Minibinder edits against a bacterial DUF4160 protein

The target was a bacterial DUF4160 domain-containing protein, possibly just one domain of it, and the binder was a 66-residue minibinder.

Target sequence: MPKYYEYKIAGYYLYFTSHCTIEAMHVHASDRHLTESGSAKFFVKGNGDTVVQNRGILTDREISKIQAFIRMNYQEMYLAWAAYSDNSFYRG

Starting binder: QNISAKQIIAMMEKIFKRHKLKLGQRIKGARRLTRSVARQQGFSKKKAKRILKAAIRLARKLAREQ

The modelled site on the target ran along a helical stretch from Y74 to Y84 and into the following loop, S85 to F89. Loop residues K3, Y4, Y5, H19 and G46 completed it. No assay was involved: all structures and binding outcomes here were computed predictions. Each mutant was compared with the baseline, meaning the best design so far. The first baseline was the starting binder, which could not be placed confidently on the target.

Mutant 1. I15→S, in the binder's first helix, left predicted binding about the same. The serine hydrogen-bonded to target E76 and lay against E76 and L79, but these contacts brought no clear advantage, so isoleucine stayed.

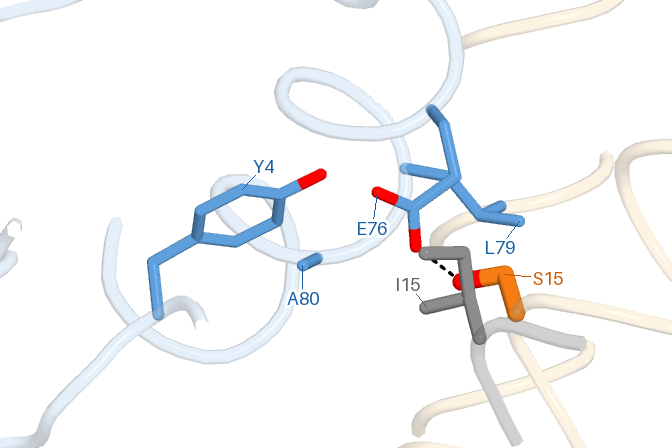
I15→S with the old side chain in gray, the new one in orange, and target Y4, E76, L79 and A80 in blue. Each close-up shows one of several predicted models, with close polar atoms joined by dashes; some don't hold up in repeat predictions, and the text doesn't count them.

Mutant 2. I15→M came out behind in the prediction. Neither the long, flexible methionine nor the original isoleucine gave a reliable pose, leaving no contacts to explain the difference.

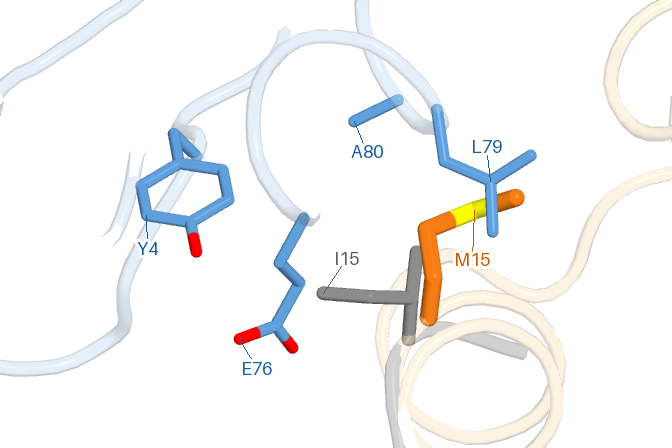
I15→M beside target Y4, E76, L79 and A80.

Mutant 3. I15→L made a poorer predicted binder. Leucine kept the bulk of isoleucine while moving the branch away from the backbone, and the binder's placement remained uncertain.

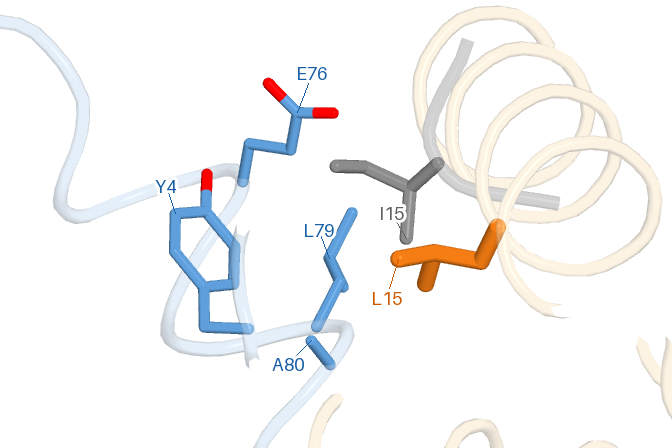
I15→L with target Y4, E76, L79 and A80.

Mutant 4. I15→V was predicted to boost binding greatly and became the baseline. The binder now had a defined pose, with valine nestled against target E76, L79 and A80. This spot seemed to suit a compact nonpolar group: isoleucine, leucine and methionine may have been too large, and serine too small or polar.

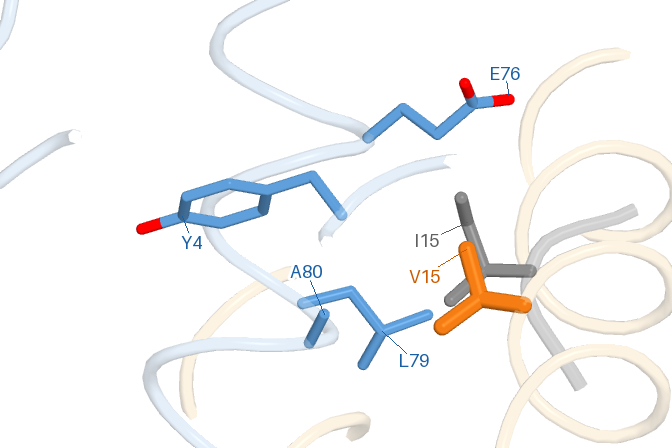
I15→V near target Y4, E76, L79 and A80.

Mutant 5. L21→F, in the loop after the binder's first helix, was expected to reduce affinity. Leucine had rested on target A83 and Y84, and phenylalanine reached A80 as well. Binder R18 and R32 gained hydrogen bonds to target Y4 and Y78, respectively, but R32 lost its bond to the backbone of target A82. The ring may have shifted the fit unfavorably despite the added contacts.

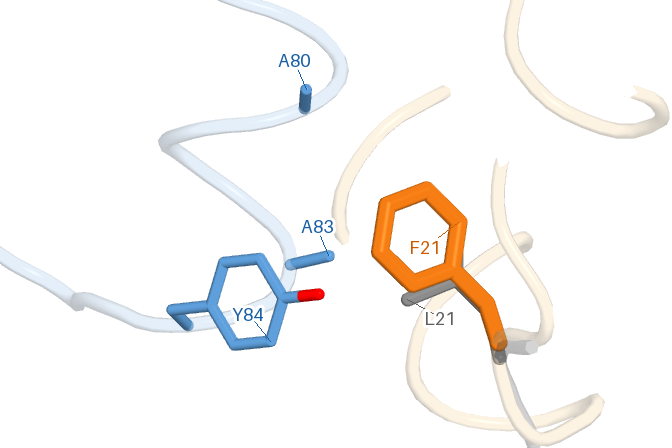
L21→F alongside target A80, A83 and Y84.

Mutant 6. F16→Q came out far behind in the prediction. Phenylalanine had packed from the first helix onto target L79, whereas the mutant could not be positioned with confidence. A polar amide was probably a poor replacement for a ring covering a hydrophobic side chain.

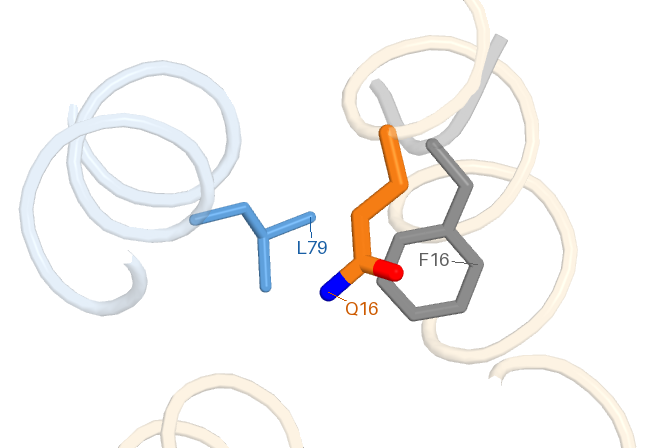
F16→Q next to target L79.

Mutant 7. I3→L, in the loop at the binder's N-terminus, was expected to enhance affinity and joined V15 in the baseline. Isoleucine had made no consistent contact with the target, and leucine only grazed target Q75. So faint a contact did not readily explain the gain.

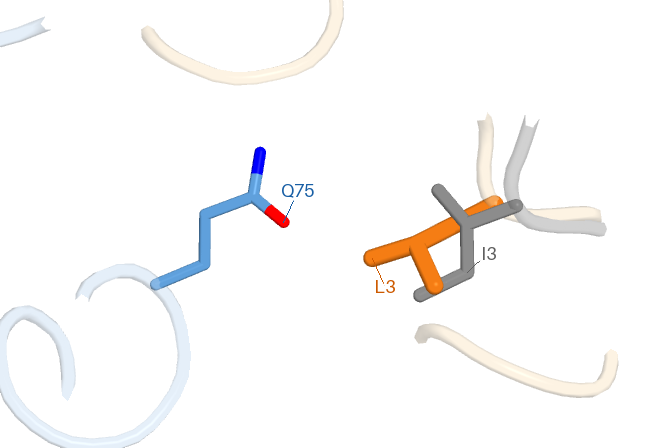
I3→L shown with target Q75.

Mutant 8. Q25→V, in the second helix, was predicted to diminish binding. Valine kept glutamine's contact with target A83 and added A82, which binder K28 now also touched and hydrogen-bonded through the backbone. However, binder L21 came away from target A83 and Y84, and binder R18 from target Y5. Those losses plausibly outweighed the local gains.

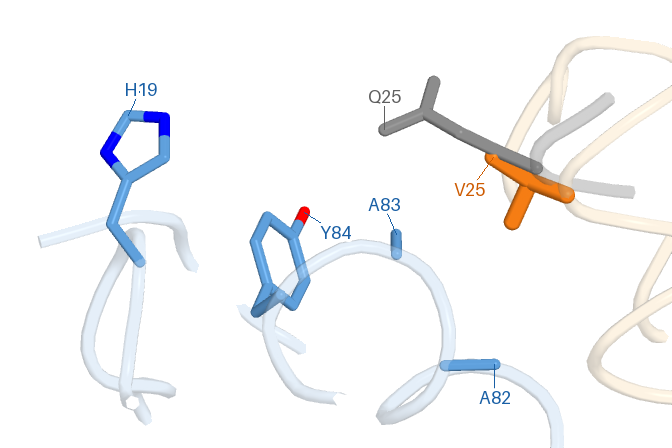
Q25→V with target H19, A82, A83 and Y84.

Mutant 9. R32→E, also in the second helix, came out about level in the prediction and was not kept. Arginine had hydrogen-bonded to the target backbone at A82, S85, D86 and N87. Glutamate instead bonded to target Y78 and packed against Y78 and A82, while binder K28 picked up the backbone of target S85. The replacement bonds may have compensated, making even a charge reversal tolerable.

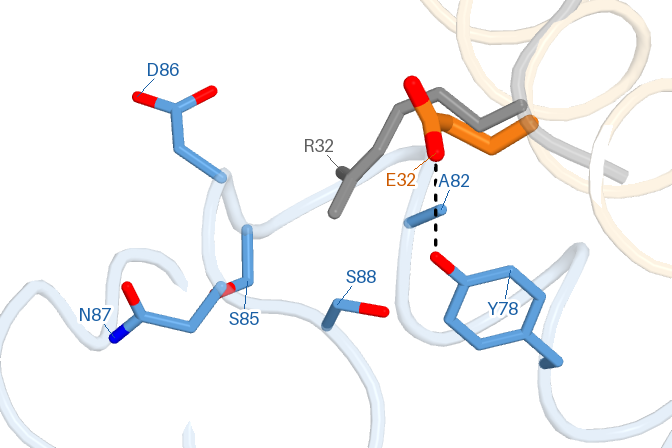
R32→E among target Y78, A82, S85, D86, N87 and S88.

Mutant 10. R18→E produced a much poorer predicted binder. From the first helix, arginine had leaned on target Y5 and formed a salt bridge with target E76, but glutamate held no lasting contact. Besides removing the ion pair, the edit probably set two negative charges against each other.

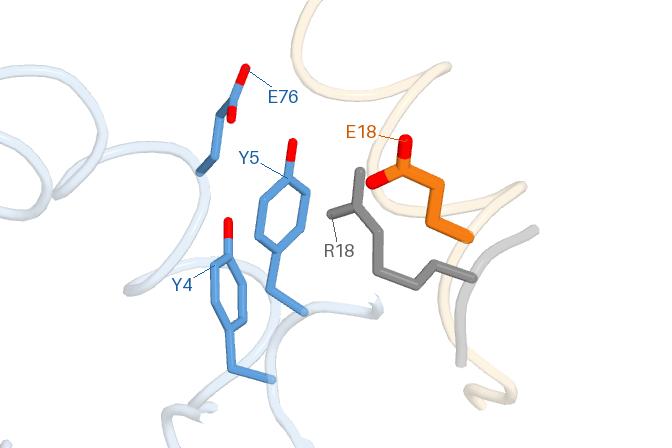
R18→E near target Y4, Y5 and E76.

Mutant 11. V15→K was expected to reduce affinity sharply. Valine's packing against target E76, L79 and A80 gave way to an uncertain pose. Although E76 offered an opposite charge, lysine was likely too long and too costly to bury, consistent with a preference for a compact nonpolar residue.

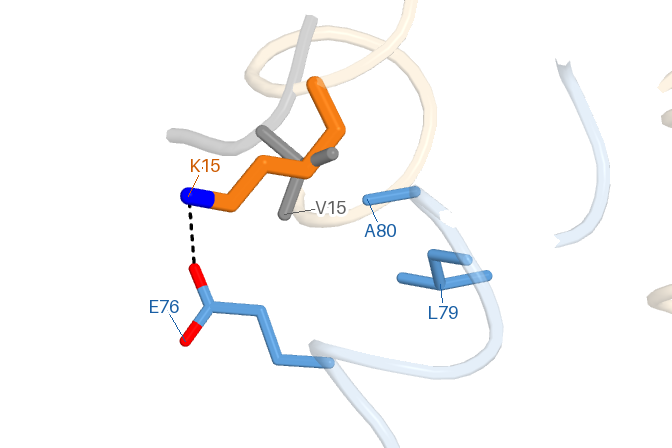
V15→K beside target E76, L79 and A80.

Mutant 12. With Q40→H, in the second helix, the design fell behind in the prediction. Glutamine had hydrogen-bonded to target Y74 and Y74's neighbor Q75, while histidine merely brushed them. Binder Q25 also lost its packing against target A83. The more rigid ring apparently could not reproduce the amide's bonding geometry.

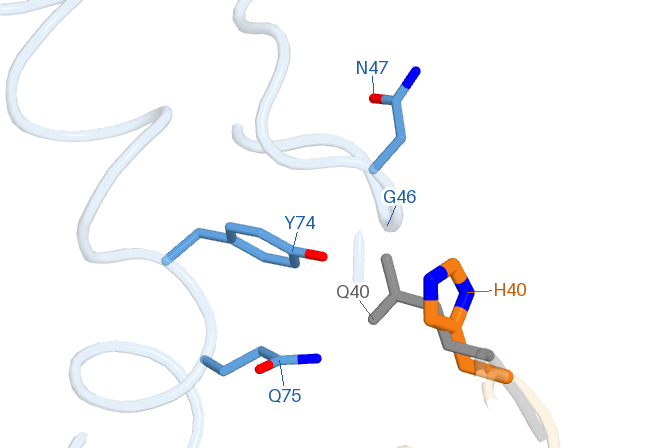
Q40→H with target G46, N47, Y74 and Q75.

Mutant 13. A30→R was predicted to diminish binding severely. This second-helix alanine had made only glancing contact with target L79, and arginine left no trustworthy pose. One possible reason was a lack of room for a large, charged side chain so near the hydrophobic patch.

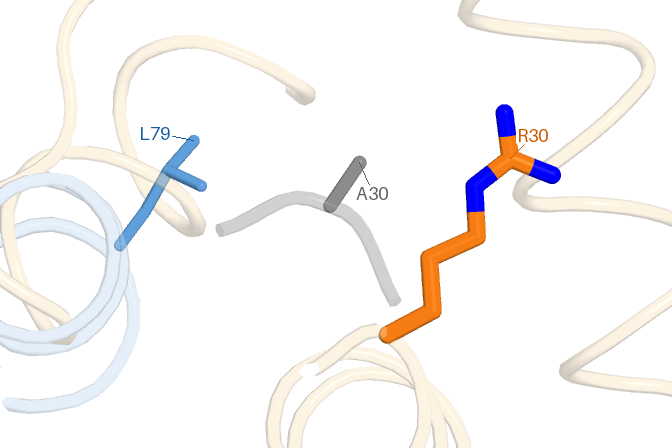
A30→R laid onto the earlier design's pose, with target L79.

Mutant 14. M11→R, in the first helix, came out far behind in the prediction. Methionine had lain across target Q75 and E76. Arginine hydrogen-bonded to Q75 and still touched E76, and binder L33 gained contact with target Y78. Yet binder R18 lost its salt bridge to target E76, binder L21 left target Y84, and binder R32 lost its bond to the backbone of target A82. The new charge may have disturbed the pairing around E76 and shifted the wider interface.

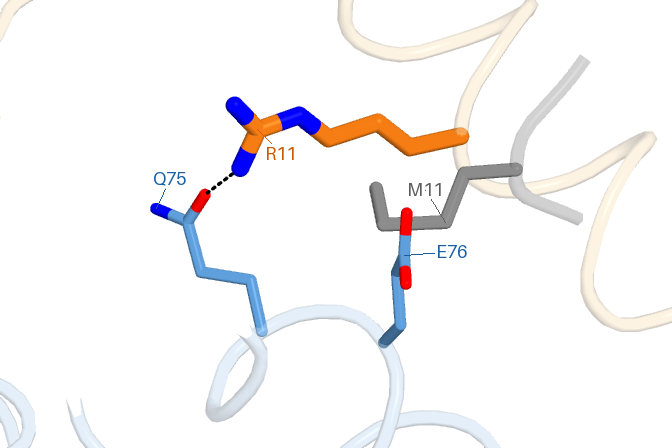
M11→R alongside target Q75 and E76.

Mutant 15. F16→S gave a far poorer predicted binder. Serine failed to maintain phenylalanine's contact with target L79, although binder M11 now reached L79 and binder K14 packed against target E76. Together with the glutamine result, this suggested that position 16 needed hydrophobic bulk.

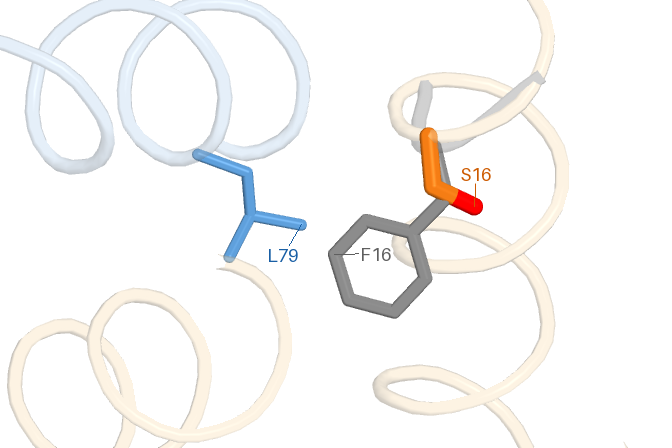
F16→S shown with target L79.

Mutant 16. S36→F, in the second helix, was predicted to boost binding and was carried forward. Serine had only skimmed target Y78 and F89, whereas phenylalanine packed against both, plus target G46 and Y74. The ring likely covered an aromatic patch that the small, polar serine had left underused.

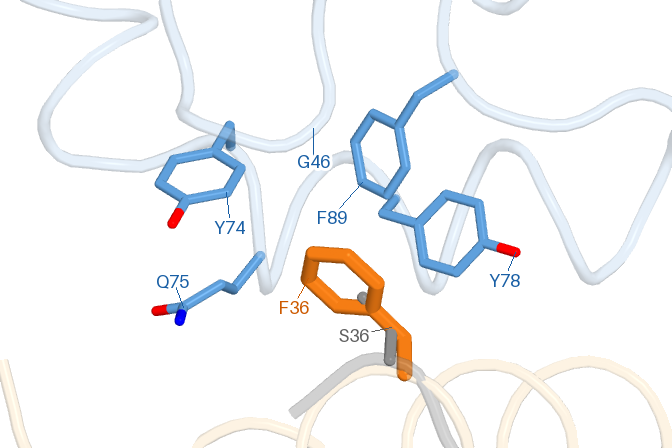
S36→F among target G46, Y74, Q75, Y78 and F89.

The best design overall combined I3→L, I15→V and S36→F. It was a far better predicted binder than the start, with a confidently modelled interface.

Final binder: QNLSAKQIIAMMEKVFKRHKLKLGQRIKGARRLTRFVARQQGFSKKKAKRILKAAIRLARKLAREQ

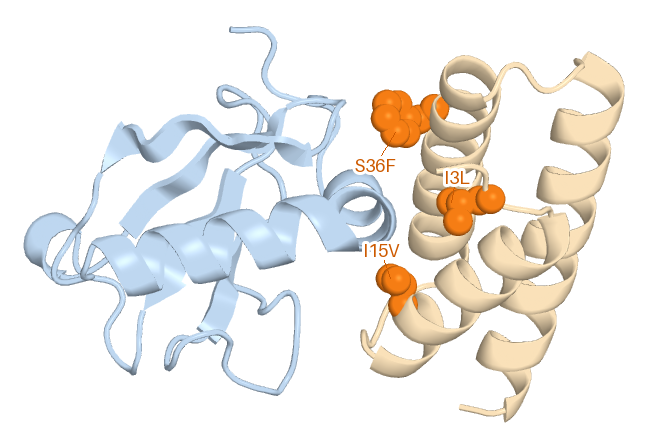
The whole final complex, with the target in pale blue, the binder in pale orange and the side chains that differ from the start as orange spheres.

Overall, the predictions favored well-fitted hydrophobic cover around target L79: a compact valine at binder position 15 and a bulky phenylalanine at 16, accompanied by binder M12 and L33. They also favored an aromatic ring at binder position 36 against target Y74, Y78 and F89, and leucine at binder position 3 for unclear reasons.

Among polar contacts, they preferred a positive binder R18 opposite target E76, which also paired with binder K14, and the amide of binder Q40 against target Y74 and Q75. Binder R32 bonded to the target backbone but tolerated replacement by glutamate. The binder changes to avoid, as modelled, were side chains larger than valine at 15, polar ones at 16, a negative charge at 18, histidine at 40 and arginine at 11 or 30. Phenylalanine at 21 and valine at 25 were also disfavored, each adding local contacts while giving up others across the interface.